Engineer: The site on this target, a Bacillales type VII secretion system protein with an EssD-like domain, mixes aromatic and aliphatic side chains with many acidic ones. A binder has to cover the greasy parts without stranding the charges.

The target sequence is: MPKTSVQQQYIDAMDEMGGGGSRIEGPGEVPEKTFADNPFDDTGKLIPNAKYKAGEHQYNYETDQLGRIEKFSTDELKLTARDERLPHDANTPGKVTGDHAGHLAGDRFGGSPEIDNLVSQSSNVNLSKYKKIENQWAAAIKEGKQVKVNVEVKYEGDDLRPSKFIIDYEIDGEFFSKDLLN

The starting design, a 64-residue minibinder, is: MSKKEKKIIIEELKKKLRTLFSMLRNLKSFENRSERMEKLIKKIEKEINELKKEAKELWEELKQ

The two are predicted to dock like this:
């Protein structure tokens, strides 16, 4: 893609801030990911560098090199066909006191109740910030609109607890992007 | 403009939007931002709004 004037100004601003010495290049080649029919290894942990599908509607997920969920996505978010909520696994990686086991795809969207769809979330993110976005999605689906979702889960270093969620979504062609600090 | 052409343009707009959102997130991650960075943030936000409007209008035309 050709760079815009804004893109060039951004590059210049980043160069100015990085001045004062050479930097070691970022990480090398991103490892290729492998599709896994079963994302769990023999110990019940997620396979690293995997792509998998999970939940009632087989949404798309990816793990990073440490087996941490780094992406959840779907081109069409759907409501669950179930009448009942599923109990879920409370033992998410990196959980600290006060955290909840937070669904990337909520139970009302048919998300899996297992750690293939669950991450450690602060109570504020789980009960308020992420939930408000999910309410918007559910309302749109009930109105017959198409909802596309792409959630990136960010981590600091080797921490198993997410530091941030980047939530990009579309509702009938309207684009949204939200950052949630965890 | 044909339905196919509109879909192509929408996909191009989505790519631009993803890049702009990424730039915006990176700029906003700095606690101490220069006046230059603050002005750039505002320009990026304006461009995002303009591209969102363009993509929405094309999407609505496809729904006819």
């Amino acid at each position: 893609m050709p760079k815009t004037s804004v893109q060039q100004q951004y590059i210049d601003a980043m160069d100015e801030m990085g001045g004062g010495g050479s930097r070691i290049e970022g990480p090398g080649e991103v490892p290729e990911k492998t599709f896994a029919d079963n994302p769990f290894d023999d110990t019940g942990k997620l396979i690293p560098n995997a792509k998998y599908k999970a939940g009632e509607h087989q949404y798309n997920y990816e793990t990073d090199q440490l087996g941490r969920i780094e992406k959840f996505s779907t081109d069409e978010l759907k409501l669950t066909a179930r009448d009942e909520r599923l109990p879920h696994d409370a033992n998410t990686p990196g959980k600290v006191t006060g955290d909840h086991a937070g669904h990337l795809a909520g139970d009302r969207f048919g998300g899996s109740p297992e750690i293939d769809n669950l991450v450690s979330q602060s109570s504020n993110v789980n009960l308020s910030k992420y939930k408000k976005i999910e309410n918007q999605w559910a309302a749109a689906i009930k109105e017959g609109k198409q909802v596309k979702v792409n959630v990136e889960v960010k981590y600091e270093g080797d921490d198993l607890r997410p530091s941030k969620f980047i939530i990009d979504y579309e509702i009938d062609g309207e684009f949204f992007s939200k950052d949630l600090l965890n | 403009m044909s339905k196919k052409e509109k879909k192509i343009i929408i996909e191009e707009l989505k790519k631009k939007l993803r890049t702009l959102f990424s730039m915006l997130r990176n700029l906003k991650s700095f606690e101490n931002r220069s006046e230059r960075m603050e002005k750039l943030i505002k320009k990026i936000e304006k461009e995002i709004n303009e591209l969102k409007k363009e993509a929405k209008e094309l999407w609505e035309e496809l729904k006819q």

Analyst: The structures and binding effects here are all model predictions, and experiments might show otherwise. The starting design has no reliably placed binding mode. It is the first incumbent, the best design so far, and each trial mutates the current incumbent.

Engineer: Trial 1 changes binder glutamate 12 to glutamine in helix 1 and lysine 43 to isoleucine in helix 2. Neither has assignable contacts. Is binding increased, decreased or unchanged?

Analyst: Essentially unchanged, as predicted. Removing these two charges leaves the binder's placement uncertain, and neither mutation is kept.

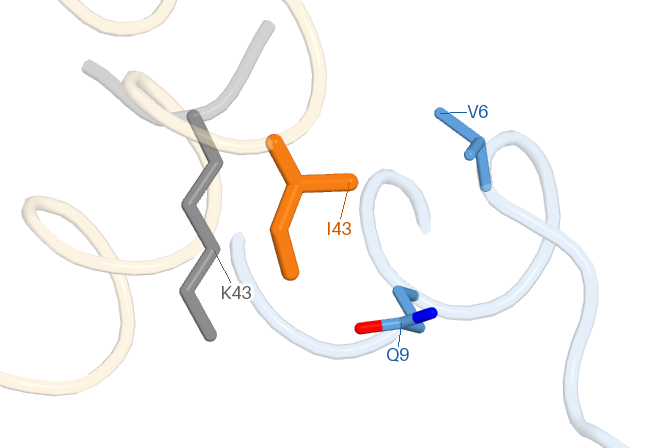
Lysine 43 to isoleucine, with the old side chain gray, the new one orange, and target Val6 and Gln9 blue. Throughout, dashed lines are the polar contacts of just the one model drawn; the description keeps to bonds found in a majority of the models.

Engineer: Trial 2 is phenylalanine 21 to tyrosine in helix 1, again without known partners. Would it strengthen the grip?

Analyst: No, predicted binding stays roughly where it was. The added hydroxyl alone does not settle the binder, so the starting design stays.

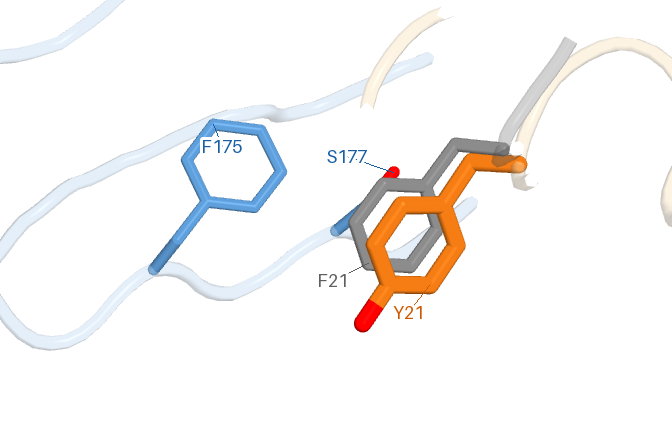
Phenylalanine 21 to tyrosine, with target Phe175 and Ser177.

Engineer: Trial 3 is lysine 16 to tyrosine, on the same unplaced helix. Which direction does affinity move?

Analyst: Nowhere much, in the prediction. Tyr16 does hydrogen-bond to target Thr4 and rest against Thr4 and Gln7, but these contacts bring no clear advantage, and the mutation is dropped.

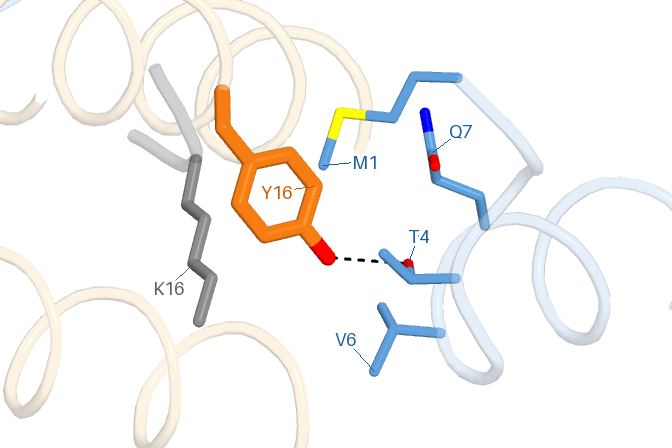
Lysine 16 to tyrosine, with target Met1, Thr4, Val6 and Gln7.

Engineer: Trial 4 is arginine 18 to isoleucine in helix 1, where the arginine has no defined contacts. Does it reduce affinity?

Analyst: No, it leaves computed affinity about as is. There is still no dependable model of the complex, and the incumbent stands.

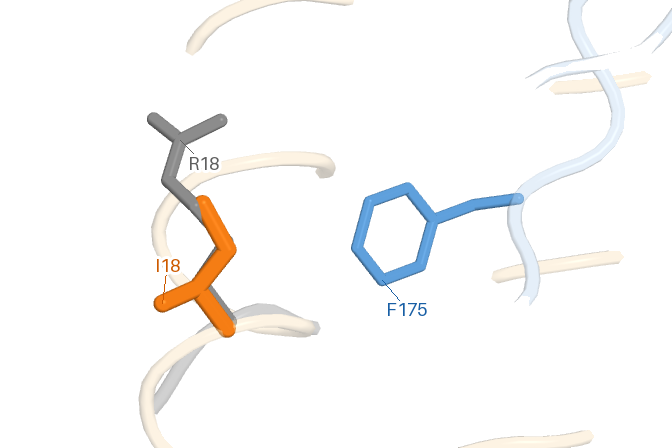
Arginine 18 to isoleucine, with target Phe175.

Engineer: Trial 5 pairs phenylalanine 21 to tyrosine with methionine 23 to glutamine, both in the unplaced helix 1. What is your best estimate: does this strengthen, weaken or preserve binding?

Analyst: Strengthens, by this estimate. Binder Tyr21 lies against target Phe175 and Ser177 on a strand, while Gln23 hydrogen-bonds to target Gln7 and touches Tyr10 on a helix. Since the tyrosine alone makes little difference, the glutamine matters, perhaps because its amide offers a directional bond that methionine cannot match. Whether it suffices alone is untested. Both mutations carry forward.

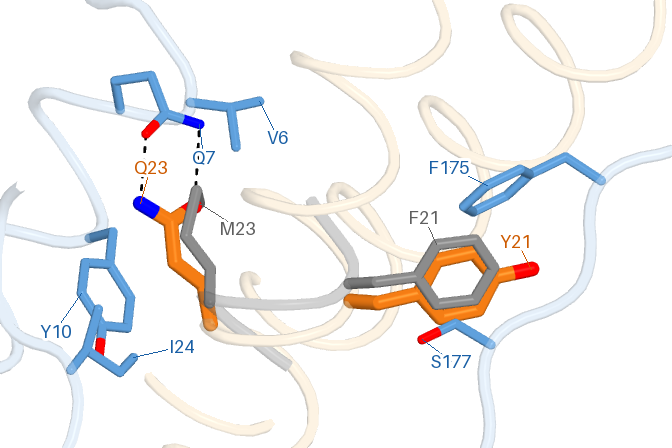
Methionine 23 to glutamine and phenylalanine 21 to tyrosine, with target Gln7, Tyr10, Phe175 and Ser177.

Engineer: Trial 6 is lysine 14 to tyrosine in helix 1. The lysine forms a salt bridge with target Glu170 but sits near the like charge of target Lys148. How do you classify the effect on binding?

Analyst: Increased, in the model. Tyr14 lies across target Glu170, Gly173 and Phe175 and hydrogen-bonds to the Gly173 backbone. Binder Glu11 also gains a salt bridge with Lys148. Broader packing and less repulsion probably outweigh the lost ion pair. Tyr14 joins the incumbent.

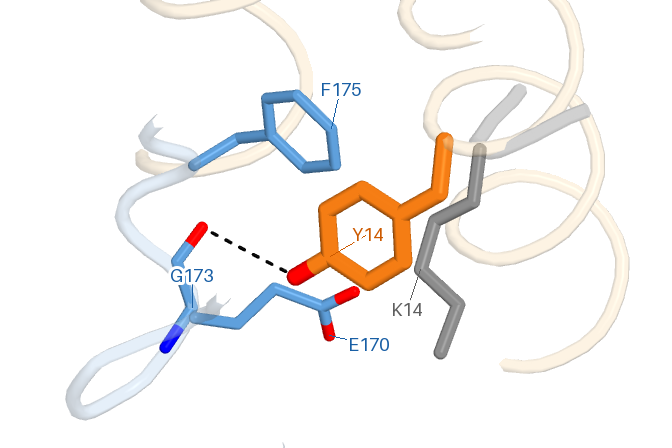
Lysine 14 to tyrosine, with target Glu170, Gly173 and Phe175.

Engineer: Trial 7 is alanine 55 to leucine in helix 2, where the alanine only grazes target Gly173. Would that tighten the grip?

Analyst: Yes, it strengthens predicted binding. Leu55 presses on target Glu170 and Gly173, plausibly filling space a methyl group leaves empty. Other contacts adjust: binder Tyr14 reaches target Lys148 but loses its backbone hydrogen bond, and binder Lys56 leaves target Glu174. Binder Arg18 gains a hydrogen bond to target Asn150 while nearing target Lys71. Leu55 is kept.

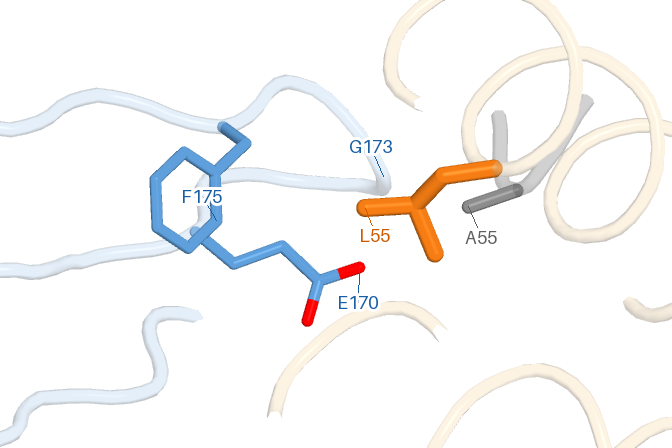
Alanine 55 to leucine, with target Glu170, Gly173 and Phe175.

Engineer: Trial 8 is tryptophan 59 to tyrosine in helix 2. The tryptophan covers target Gln146, Asp172 and Gly173 and hydrogen-bonds to the Asp172 backbone. Which way does affinity go?

Analyst: It is predicted to stay about level. Tyr59 lacks the Gln146 contact but still covers the two loop residues and hydrogen-bonds to Asp172. One polar aromatic seems able to stand in for another. The incumbent retains Trp59.

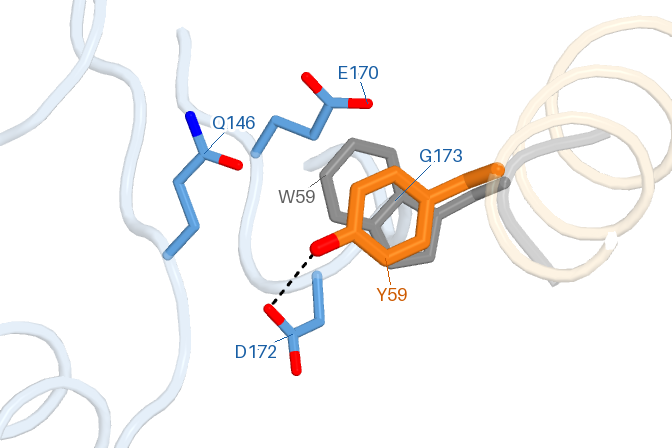
Tryptophan 59 to tyrosine, with target Gln146, Glu170, Asp172 and Gly173.

Engineer: Trial 9 changes that same loop-covering tryptophan 59 to asparagine. Does it reduce affinity?

Analyst: Yes, it reduces predicted affinity sharply. Asn59 still touches target Asp172 and Gly173 and keeps the backbone hydrogen bond, and binder Lys63 gains a salt bridge with Asp172. However, binder Lys56 loses its bond to that residue's backbone, and binder Glu47 leaves target Val6. Since tyrosine is tolerated, a broad ring probably supplies something hydrogen bonding cannot replace. Trp59 stays.

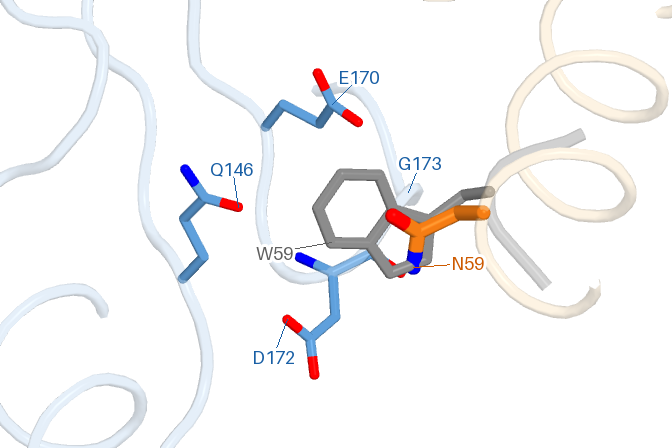
Tryptophan 59 to asparagine, with target Gln146, Glu170, Asp172 and Gly173.

Engineer: Trial 10 is arginine 25 to lysine in helix 1. The arginine hydrogen-bonds to target Ser177 and forms a salt bridge with Asp179. By your estimate, is binding strengthened, weakened or preserved?

Analyst: Greatly weakened, by this estimate, and the binder can no longer be placed with confidence. Charge alone appears insufficient. Arginine's longer reach and flat guanidinium group may engage both partners in a way lysine's single amine cannot. The mutation is discarded.

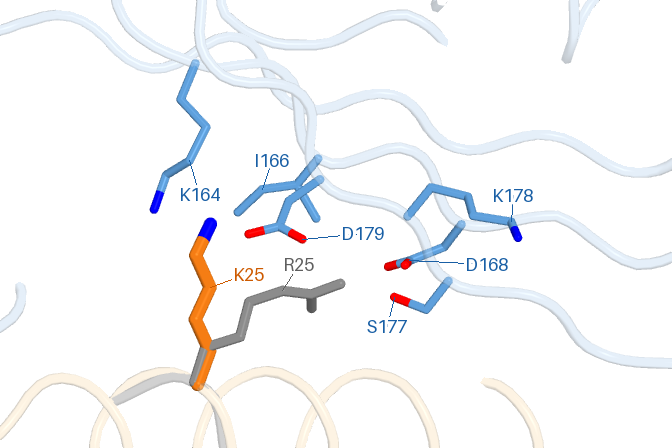
Arginine 25 to lysine, with the variant overlaid on the earlier pose beside target Ile166, Ser177 and Asp179.

Engineer: Trial 11 is phenylalanine 30 to isoleucine in the binder's loop, where the ring rests on target Met14 and Met17. Is binding increased, decreased or unchanged?

Analyst: Increased, as modelled. Ile30 touches the same methionines, and binder Leu27 loses its contact with Met14. The smaller, branched side chain may fit more comfortably, but the contacts do not explain the gain. Ile30 carries forward.

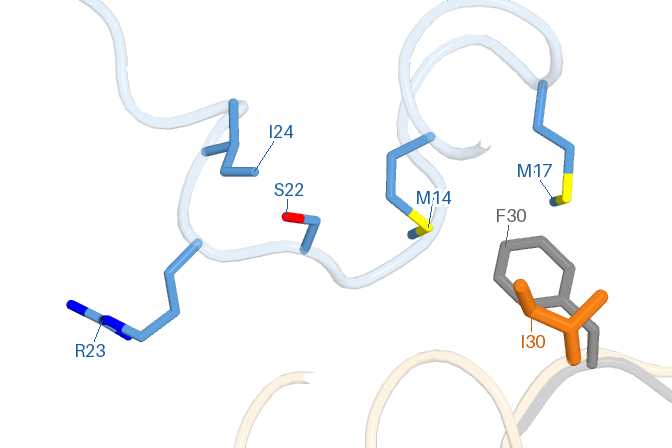
Phenylalanine 30 to isoleucine, with target Met14 and Met17.

Engineer: Trial 12 is tyrosine 21 to isoleucine, replacing the helix 1 ring that lies on target Phe175 and Ser177. Would it strengthen the grip?

Analyst: No, the predicted grip is far weaker, with no trustworthy binding mode left. A flat ring probably covers this strand surface in a way a short, branched side chain cannot. The incumbent keeps Tyr21.

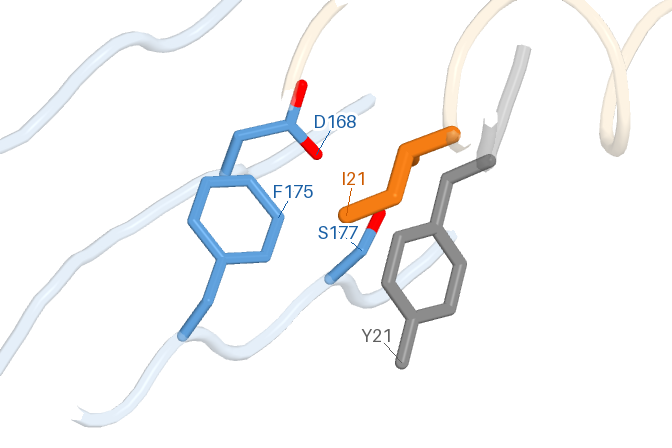
Tyrosine 21 to isoleucine, with target Asp168, Phe175 and Ser177.

Engineer: Trial 13 is leucine 27 to arginine in helix 1. The leucine leans on target Tyr10. Which direction does affinity move?

Analyst: Downward, in the prediction. Arg27 hydrogen-bonds to the backbone of target Ala13, and the binder shifts. Its Gln23 loses target Gln7 and Tyr10, and its Asn26 loses a hydrogen bond to Tyr10. Accommodating the long, charged side chain seems to cost more than the new bond returns. Leu27 stays.

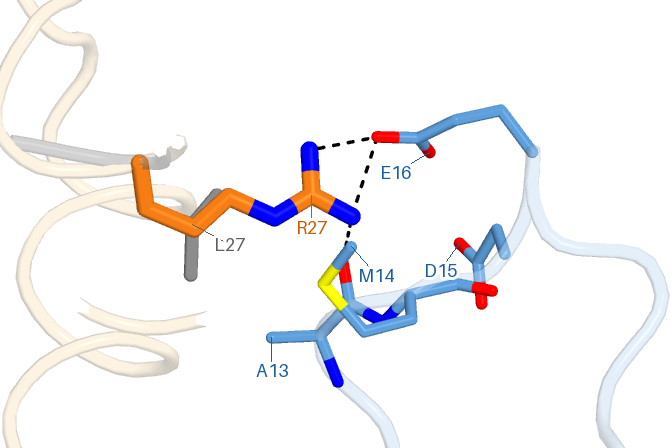
Leucine 27 to arginine, with the old binder overlaid on the new pose beside target Ala13, Met14, Asp15 and Glu16.

Engineer: Trial 14 is arginine 25 to tyrosine. In the incumbent, this arginine touches target Ile166 as well as bonding to Ser177 and Asp179. Does the mutation reduce affinity?

Analyst: Yes, computed affinity falls steeply, and the binder's position again becomes uncertain. Tyrosine offers bulk and a hydroxyl without charge, whereas lysine offers charge with a different shape. Together they suggest that this spot needs both the charge and the geometry of arginine, which is retained.

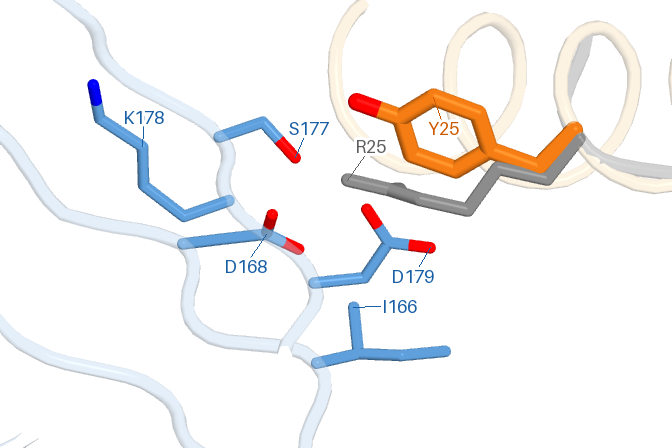
Arginine 25 to tyrosine, with the variant overlaid on the earlier pose beside target Ile166, Ser177 and Asp179.

Engineer: Trial 15 revisits arginine 18 to isoleucine in helix 1. The arginine now contacts target Asn150, Asp168 and Phe175, hydrogen-bonds to Asn150 and sits near Lys71. Do you estimate that the mutation strengthens, weakens or preserves binding?

Analyst: Strengthens, by this estimate, and it is kept. Ile18 packs against the same residues, giving up the hydrogen bond but removing the positive charge near Lys71. Binder Leu55 also reaches target Phe175. Less repulsion and better nonpolar packing are the likely reasons. The same mutation makes little difference in trial 4, presumably because it needs an established interface to help.

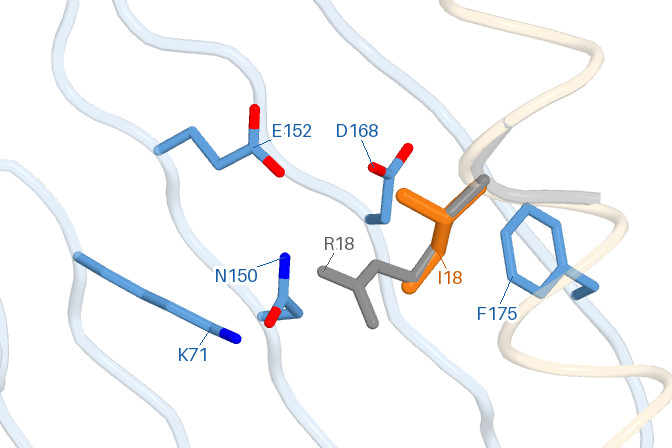
Arginine 18 to isoleucine, with target Lys71, Asn150, Asp168 and Phe175.

Engineer: Which design is best overall?

Analyst: The present incumbent, carrying Tyr14, Ile18, Tyr21, Gln23, Ile30 and Leu55. It is predicted to bind far better than the start, with a confidently modelled interface.

Its sequence is: MSKKEKKIIIEELYKKLITLYSQLRNLKSIENRSERMEKLIKKIEKEINELKKELKELWEELKQ

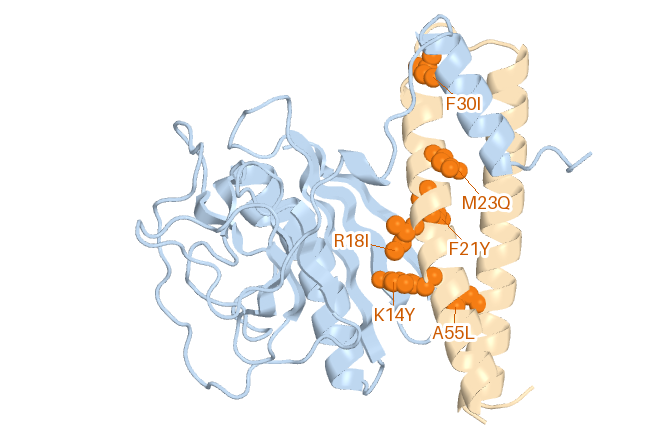
The final complex, with the target pale blue, the binder pale orange and side chains that differ from the start as orange spheres.

Engineer: What does this target want from a binder?

Analyst: The predictions favor surrounding target Phe175 with aromatic rings at binder positions 14 and 21 and aliphatic side chains at 17, 18 and 55. Nearby, they favor arginine at 25 for target Ser177 and Asp179, and tryptophan or tyrosine at 59 over the target's Asp172 and Gly173 loop. Along the target helix, they favor glutamine at 23 for Gln7, asparagine at 26 and leucine at 27 for Tyr10, and isoleucine at 30 for Met17.

They argue against positive charges near target Lys71 and Lys148, trading the rings at 21 or 59 for smaller nonaromatic side chains, putting arginine at 27, or replacing binder Arg25, even with lysine.